User: The target is the putative addiction module antidote protein from Piscirickettsiaceae.

Target sequence: MKTKPYNPFDHLLNRDEISEYLTAAIEDDDPTVFITALGHVIRHKGVAATAKESGLNRESLYKFISGKTKPQWNTVSKLTHSMGVKLTASM

Starting minibinder: GPNSISPEEIAKLYELQVDAVINKGSPEDIDEVWKEIEEIMDKSGLSEEIKKKISNSFKLLKGLAKNPKRSPSLLEFMKEEFVAIVLSQ

Folding the sequences together gives this model.
Amino acid sequence: MKTKPYNPFDHLLNRDEISEYLTAAIEDDDPTVFITALGHVIRHKGVAATAKESGLNRESLYKFISGKTKPQWNTVSKLTHSMGVKLTASM
Amino acid sequence: GPNSISPEEIAKLYELQVDAVINKGSPEDIDEVWKEIEEIMDKSGLSEEIKKKISNSFKLLKGLAKNPKRSPSLLEFMKEEFVAIVLSQ
């Protein structure tokens, strides 16, 4: 039984859901899959909120979302850190 | 040409296919749907940049579909983001 219709734009994703999403993205061998997923999360959270949380300016975030340039690692690092995403390495 | 598909039609097709994945959820069903989407994209007027974003979004969908503990809200989130990407064309 559903008491409310589910709509992702009416419901902000929580940190666990964002982590699950980005985890699925980073497992792909193509690193651009992760970059695409970050763009989705930025659009969902909003550019203004993301800028405030990450310390990145809006121009940098719009460039990131556009996908027209390859992002610098510093940008990716600030985004993932601000979202509470913990990247781990394994061999 | 006359065989091109609009970005709105591609977004609608993707929404229907994500709904099928939510309801049926097998990797084999997803791969079959992707082949249909790929054929449509190859005939479309979509830029290579948008096609790459659609391809990457579909790879995410496949990854989430492999995880039986996936949050259902993520599949709906992906559907809405796919539509937004295509309509930005």
């Amino acid at each position: 039984m559903k008491t409310k219709p589910y709509n992702p734009f009416d419901h902000l994703l929580n940190r666990d859901e964002i982590s699950e999403y980005l985890t699925a993205a980073i497992e792909d061998d193509d690193p651009t899959v992760f970059i695409t997923a970050l763009g989705h999360v930025i659009r969902h959270k909003g550019v203004a909120a993301t800028a405030k949380e990450s310390g990145l300016n809006r121009e940098s975030l719009y460039k990131f979302i556009s996908g027209k340039t390859k992002p610098q690692w510093n940008t990716v690092s600030k985004l993932t850190h601000s979202m509470g995403v913990k990247l781990t390495a394994s061999m | 040409g006359p065989n091109s598909i609009s970005p709105e039609e591609i977004a609608k097709l993707y929404e229907l296919q994500v709904d099928a994945v939510i309801n049926k959820g097998s990797p084999e069903d997803i791969d079959e749907v992707w082949k249909e989407i790929e054929e449509i994209m190859d005939k479309s007027g979509l830029s290579e940049e948008i096609k790459k974003k659609i391809s990457n979004s579909f790879k995410l969908l496949k990854g989430l579909a492999k995880n039986p503990k996936r949050s259902p809200s993520l599949l709906e989130f992906m559907k809405e983001e796919f539509v937004a990407i295509v309509l930005s064309q």

Model: Every structure and binding outcome here comes from prediction rather than measurement.

User: Does changing binder phenylalanine 77 to glutamate and glutamate 81 to serine damage the interface? In helix 4, the phenylalanine sits against target Leu13, Tyr21, His40 and His44, while the glutamate meets target His40 and Arg43.

Model: Yes, predicted binding suffers badly. The variant has no reliable placement, so its contacts are unknown. Swapping a packed aromatic ring for a charge is a plausible cause, though the edits come together.

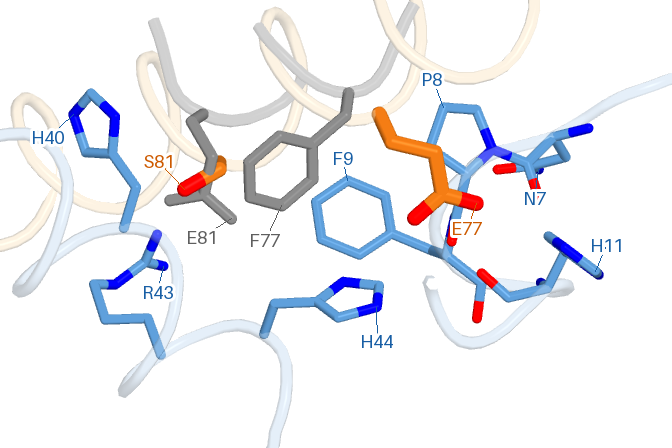
Phenylalanine 77 to glutamate and glutamate 81 to serine, overlaid on the earlier pose, with old side chains gray, new ones orange and target residues, including His40, Arg43 and His44, blue. Throughout, dashed lines are the polar contacts of just the one model drawn; the description keeps to bonds found in a majority of the models.

User: Could glutamate 80 to glutamine and alanine 84 to glutamate weaken the interaction? Both are in helix 4, where the first has no steady partner and the second grazes target Arg43.

Model: Unlikely; they are predicted to strengthen it, and this design becomes the running best. Binder Gln80 rests against target Pro8 and Phe9, and binder Glu84 forms a salt bridge with target Arg43. Either addition could explain the gain.

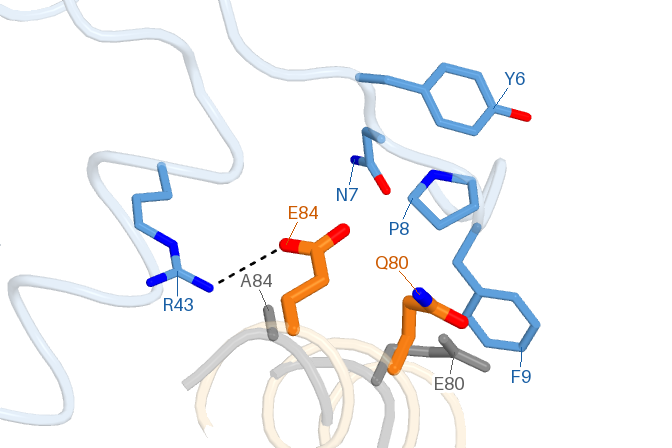
Glutamate 80 to glutamine and alanine 84 to glutamate, with target Pro8, Phe9 and Arg43.

User: Take serine 73 to tyrosine, leucine 74 to arginine, glutamate 76 to serine and phenylalanine 77 to serine. The leucine and phenylalanine share target Leu13 and Tyr21, the glutamate meets target His11, and the serine hardly engages. This design and the running best bind about equally: true or false?

Model: False; predicted binding is far worse. The binder shifts, with its Tyr73 on target His11, its Arg74 paired with target Glu17 and its Ser77 at target Pro8. These contacts apparently cannot replace two hydrophobic anchors.

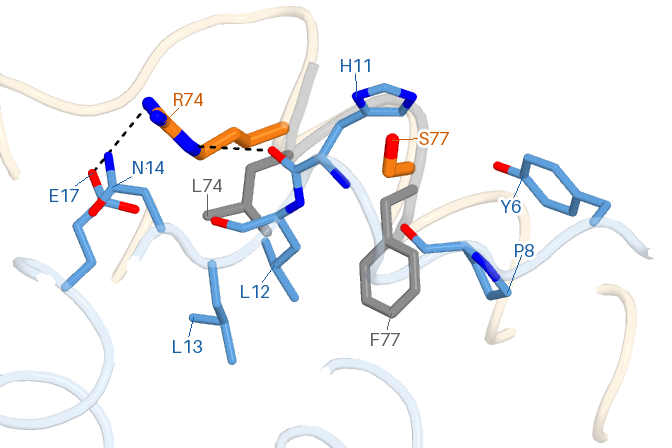
Phenylalanine 77 to serine and leucine 74 to arginine, with the old binder overlaid on the new pose near target Pro8, Leu12 and Glu17.

User: What do leucine 64 to valine and serine 71 to asparagine do to affinity? The helix 3 leucine contacts target Glu20, Tyr21 and Ala24, and the loop serine hydrogen-bonds to target Glu17 and Glu20.

Model: They reduce predicted affinity. Both replacements only skim those partners. Valine is probably too short, and asparagine may fit the hydrogen bonds less well.

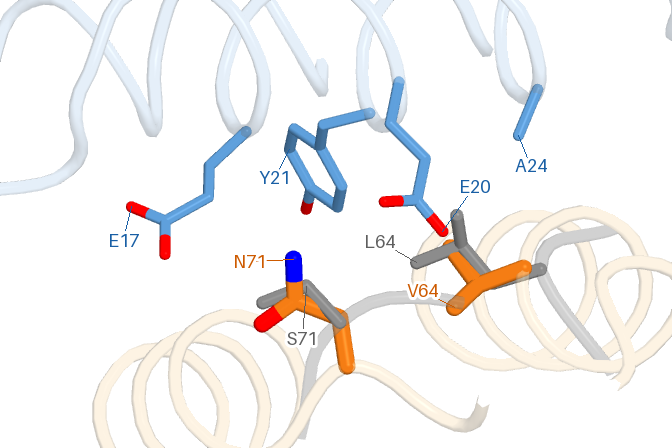
Leucine 64 to valine and serine 71 to asparagine, with target Glu17, Glu20, Tyr21 and Ala24.

User: Is the interface harmed by lysine 53 to leucine, lysine 59 to arginine, glycine 63 to glutamine and asparagine 67 to arginine? On the target, the first bonds to Ser66's backbone, the second pairs with Asp30, the third brushes Ala24 and the fourth bonds to Glu20.

Model: No, binding is expected to benefit, and all four edits carry forward. Binder Arg59 pairs with target Asp28, which also hydrogen-bonds to binder Gln63, while binder Arg67 bridges target Glu20 and Glu27. Binder Leu53 gives up the backbone bond. Long polar and positive side chains seem to suit this acidic stretch, though no single edit can be credited.

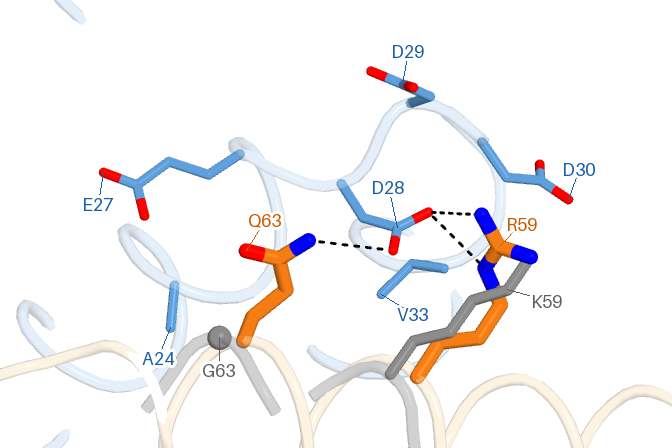
Lysine 59 to arginine and glycine 63 to glutamine, with target Ala24, Glu27, Asp28 and Asp30.

User: Could glutamate 49 to aspartate, arginine 67 to lysine, glutamate 76 to arginine and phenylalanine 77 to tyrosine weaken binding? Position 49 touches target Lys68, 67 bridges two target glutamates, 76 is free, and 77 fills the patch around target Tyr21.

Model: Yes, modelled binding weakens greatly. Binder Tyr77 bonds to the backbone of target His40 but leaves target Tyr21, and binder Lys67 loses target Glu20. Binder Asp49 still reaches target Lys68. The added hydroxyl may displace the ring, compounding the lost salt bridge.

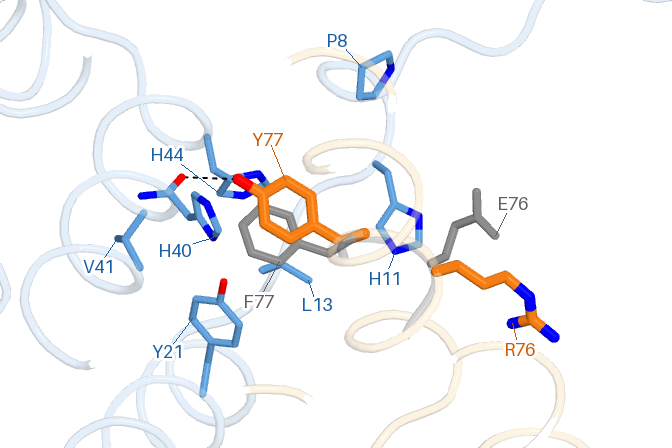
Phenylalanine 77 to tyrosine and glutamate 76 to arginine, with target Leu13, Tyr21, His40 and His44.

User: Consider asparagine 56 to glutamate, leucine 74 to alanine and phenylalanine 77 to tyrosine. The asparagine hydrogen-bonds to target Thr32 and Thr36, and the others cover target Leu13 and Tyr21. True or false: binding stays about equal?

Model: False; it is predicted to be much worse, and no dependable pose emerges. Disturbing a polar anchor and the hydrophobic patch together may leave too little to position the binder.

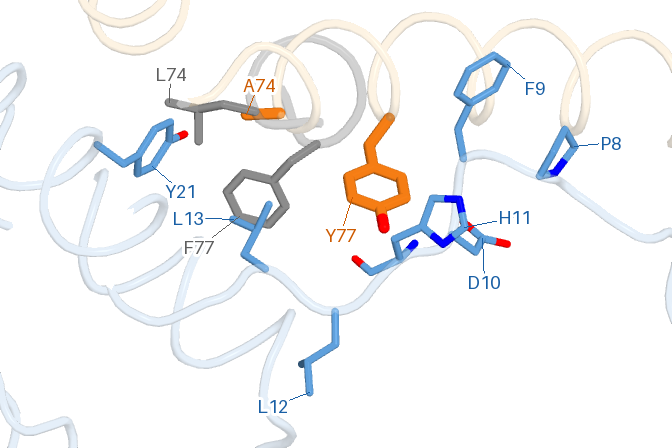
Phenylalanine 77 to tyrosine and leucine 74 to alanine, overlaid on the earlier pose near target Leu12, Leu13 and Tyr21.

User: How does affinity respond to serine 57 to threonine, leucine 60 to isoleucine and serine 71 to threonine? The serines bond to target His40 and Glu17 respectively, and the leucine lies among target Tyr21, Ala24, Ala25 and Ala37.

Model: Predicted affinity rises, making this the running best. Both threonines keep those hydrogen bonds, and binder Thr57 also presses against target His40. Binder Ile60 trades target Ala24 for Val33. Together, the branched side chains may fit more snugly while preserving the chemistry.

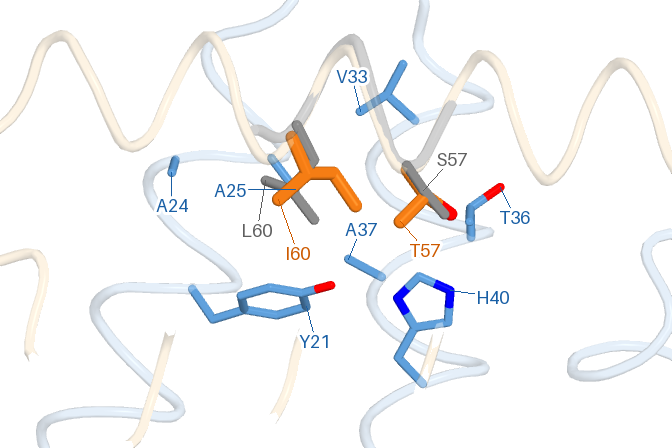
Leucine 60 to isoleucine and serine 57 to threonine, with target Tyr21, Val33, Ala37 and His40.

User: Do glutamate 49 to tyrosine, lysine 52 to aspartate, glutamate 76 to phenylalanine and glutamate 81 to arginine damage the interface? Position 49 touches target Lys68, 76 is free, and 52 and 81 pair with target Asp30 and Arg43.

Model: No, predicted binding holds, though the edits are not kept. Both salt bridges disappear, the new rings hardly engage, and binder Arg81 still contacts target His40. Those two bridges therefore look dispensable.

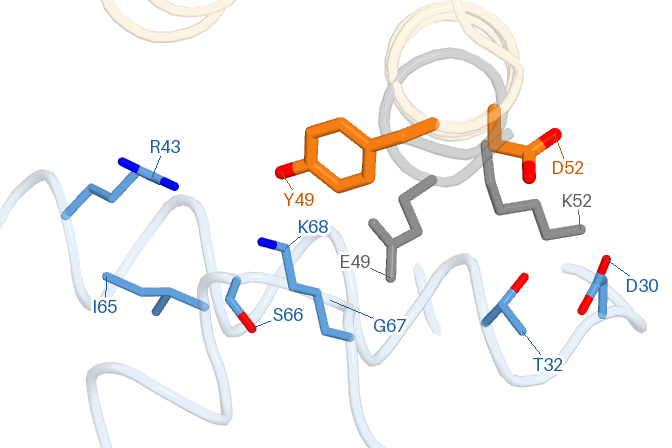
Glutamate 49 to tyrosine and lysine 52 to aspartate, with target Asp30, Ser66 and Lys68.

User: Might lysine 52 to glutamine, glutamate 76 to arginine, glutamate 81 to threonine and glutamate 84 to histidine weaken the interaction? The same two bridges are involved, and position 84 leans on target Arg43.

Model: Unlikely; computed binding stays similar, and the running best stands. Both bridges go again, but binder Thr81 and His84 keep touching target His40 and Arg43, which may suffice. Binder Arg76 adds a hydrogen bond to target His11.

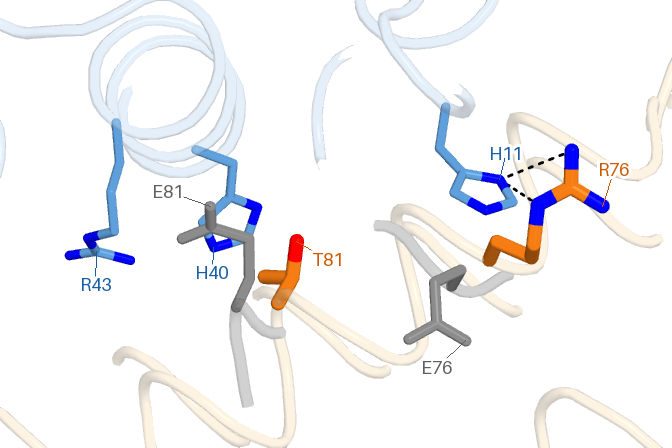
Glutamate 81 to threonine and glutamate 76 to arginine, with target His11, His40 and Arg43.

User: The claim is that lysine 52 to asparagine, leucine 64 to glycine, arginine 67 to glutamate and threonine 71 to asparagine leave binding about equal. Their target partners include Asp30, Tyr21, Glu20 and Glu17, respectively. True or false?

Model: False; the design is predicted to bind far worse. Binder Asn71 retains the hydrogen bond, but its Gly64 loses target Tyr21, and its Asn52 and Glu67 have no steady partners. Glycine probably leaves a gap, while glutamate may be repelled by the acidic surface.

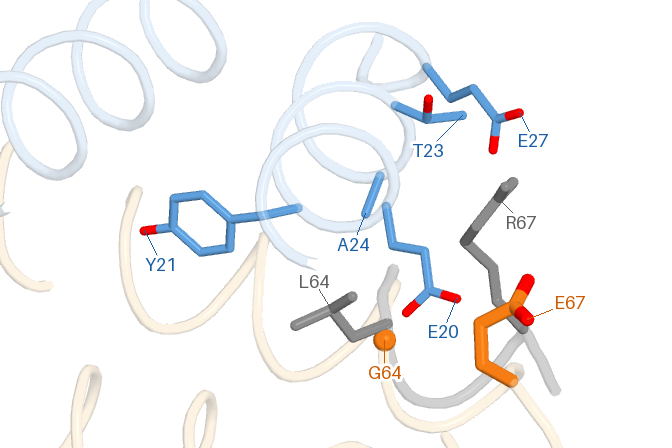
Arginine 67 to glutamate and leucine 64 to glycine, with target Glu20, Tyr21, Ala24 and Glu27.

User: What happens to affinity with lysine 52 to arginine, arginine 59 to glutamine and leucine 64 to histidine? The first two pair with target Asp30 and Asp28, and the leucine covers target Tyr21 and Ala24.

Model: Predicted affinity drops sharply. Both salt bridges vanish, binder Gln59 keeps only target Val33, and binder His64 loses target Tyr21. Since position 52 tolerates other edits, 59 and 64 are the likelier causes.

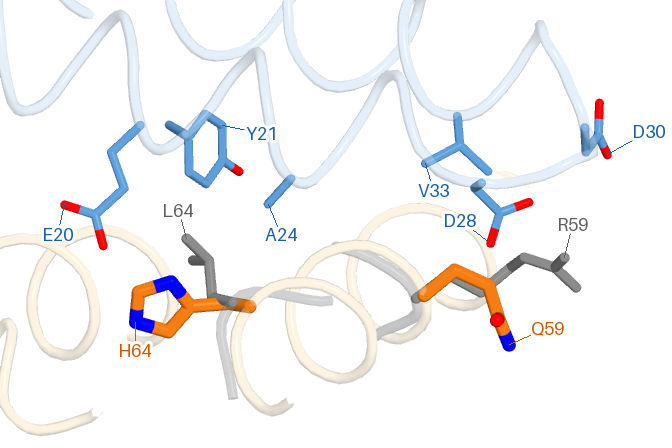
Arginine 59 to glutamine and leucine 64 to histidine, with target Tyr21, Ala24, Asp28 and Val33.

User: Would asparagine 56 to serine, arginine 59 to asparagine, serine 73 to histidine and glutamate 81 to aspartate hurt the interface? Position 56 bonds to target Thr32 and Thr36, 59 and 81 pair with target Asp28 and Arg43, and 73 skims target Leu13 and Glu17.

Model: Yes, binding is expected to suffer heavily. Binder His73 gains hydrogen bonds to target His11 and Glu17, and binder Asp81 gains one to target His40. However, both salt bridges and the bonds to the target threonines are lost, which apparently matters more.

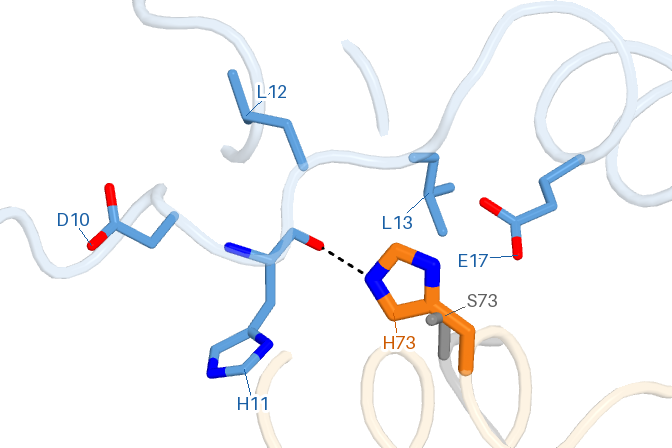
Serine 73 to histidine, with target His11, Leu12, Leu13 and Glu17.

User: Could leucine 64 to isoleucine and phenylalanine 77 to methionine loosen the interaction? Both touch target Tyr21, with the leucine also on target Ala24 and the ring on target Leu13, His40 and His44.

Model: Yes, by a large predicted margin. Binder Ile64 loses target Ala24, and binder Met77 loses target His40. Both remain hydrophobic, suggesting that shape matters too.

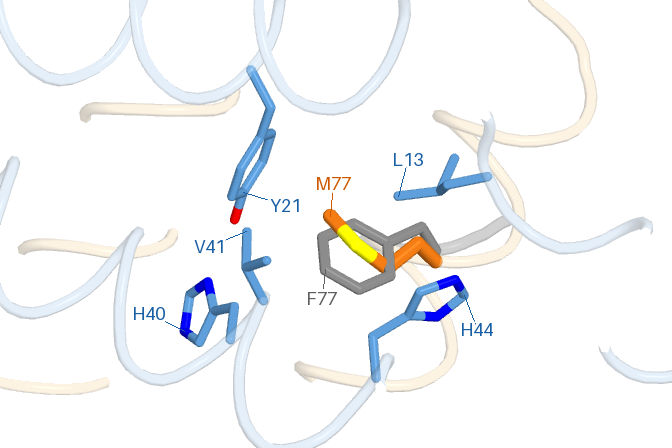
Phenylalanine 77 to methionine, with target Leu13, Tyr21, His40 and His44.

User: Serine 44 to threonine and leucine 61 to alanine alter binder residues with no steady target contact. Is it true that this design matches the running best?

Model: No, its predicted binding is worse. Neither new residue engages the target, so contacts do not explain this. Shortening the leucine might reduce support for helix 3.

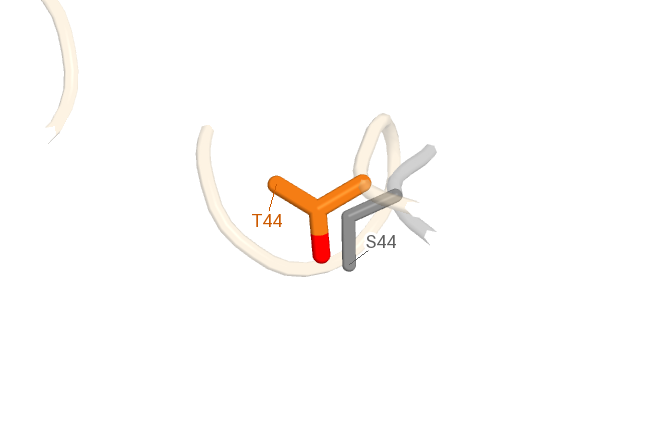
Serine 44 to threonine, with no target residue near enough to draw.

User: What do serine 73 to glutamate, leucine 74 to glutamate and glutamate 81 to lysine do to affinity? The serine hardly engages, the leucine contacts target Leu13, Glu17, Glu20 and Tyr21, and the glutamate meets target His40 and Arg43.

Model: They greatly reduce computed affinity. The binder moves, neither new glutamate finds a partner, and binder Lys81 lands on target Phe9 and Leu12. Replacing leucine with an acid beside two target glutamates probably costs packing and adds repulsion.

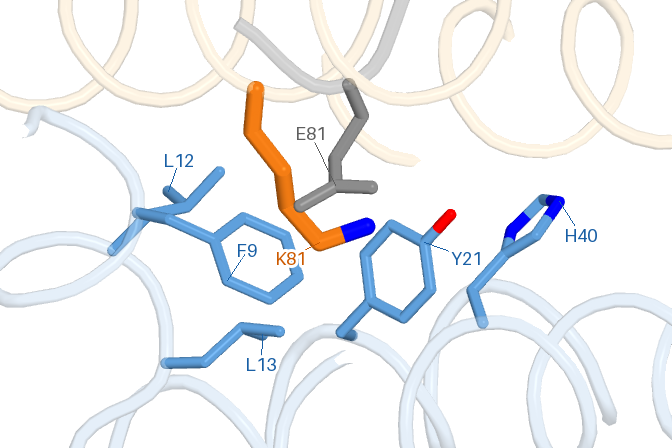
Glutamate 81 to lysine, with the old binder overlaid on the new pose near target Phe9, Leu12 and His40.

User: Do serine 4 to proline and leucine 46 to methionine damage the interface? Both sit in binder loops without steady target contact.

Model: No, modelled binding holds, and the running best is unchanged. Neither replacement engages the target, and the loops presumably accommodate them.

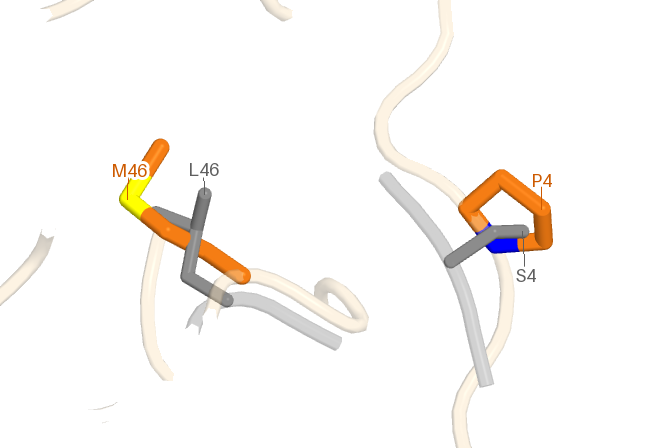
Serine 4 to proline and leucine 46 to methionine, with no target residue near enough to draw.

User: Could asparagine 56 to tryptophan, threonine 57 to serine, arginine 59 to lysine and glutamate 76 to tyrosine weaken binding? On the target, the first bonds to Thr32 and Thr36, the second to His40 and the third to Asp28, while the fourth is free.

Model: Yes, predicted binding weakens severely. Binder Trp56 touches both target threonines without hydrogen-bonding, and binder Ser57 releases target His40. Binder Lys59 keeps its bridge, and binder Tyr76 reaches target Asn7, Pro8 and Phe9. Extra bulk seems a poor substitute for well-placed hydrogen bonds.

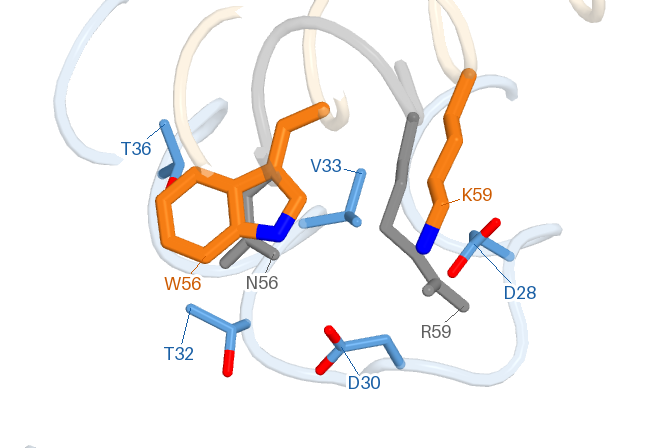
Asparagine 56 to tryptophan and arginine 59 to lysine, with target Asp28, Thr32, Val33 and Thr36.

User: Leucine 74 to glutamate and phenylalanine 77 to leucine change the pair covering target Leu13 and Tyr21. True or false: binding is about equal to the running best?

Model: False; it is predicted to be far worse. Binder Glu74 merely grazes target Leu12, and binder Leu77 touches only target Phe9. Losing the hydrophobic patch is the likely reason.

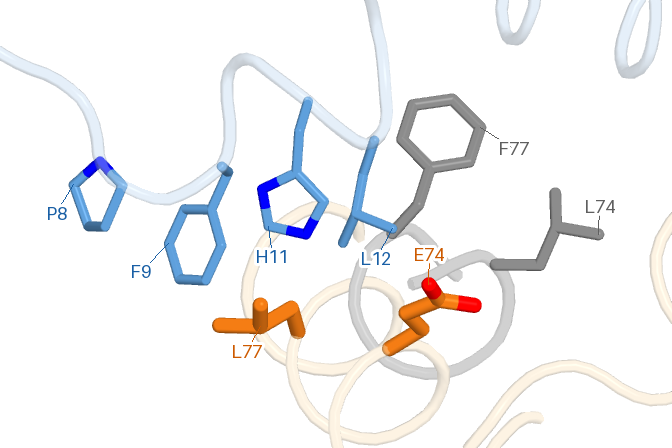
Phenylalanine 77 to leucine and leucine 74 to glutamate, with the old binder overlaid on the new pose near target Phe9 and Leu12.

User: Which design is best overall, and what does this target want?

Model: The best design carries Leu53, Thr57, Arg59, Ile60, Gln63, Arg67, Thr71, Gln80 and Glu84. It is predicted to bind far better than the start, with a confidently modelled interface.

Its sequence: GPNSISPEEIAKLYELQVDAVINKGSPEDIDEVWKEIEEIMDKSGLSEEIKKLISNTFRILKQLAKRPKRTPSLLEFMKQEFVEIVLSQ

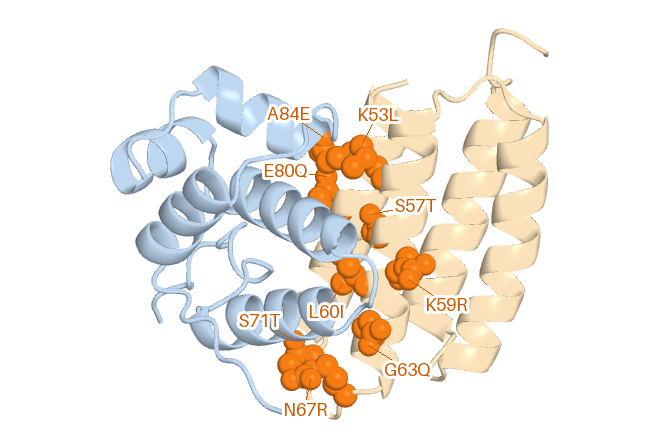
The final complex, with the target pale blue, the binder pale orange and side chains that differ from the start as orange spheres.

The predictions favor a hydrophobic center of binder Ile60, Leu64, Leu74, Phe77 and Met78 around target Tyr21. Every design that replaces binder Leu64, Leu74 or Phe77 fares worse, even with similar side chains, although none changes one alone.

Around that center, they favor compact hydrogen-bonding residues: binder Asn56 for target Thr32 and Thr36, binder Thr57 for target His40, and binder Thr71 for target Glu17. Long positive or polar side chains at binder positions 59, 63 and 67 suit target Glu20, Glu27 and Asp28. Binder positions 49, 52, 76, 81 and 84 appear more tolerant.

The predictions argue against acids at binder positions 67 and 74, against trading the hydrogen bonds at 56 for contacts at the edge, and against assuming that a residue without target contacts is free to change.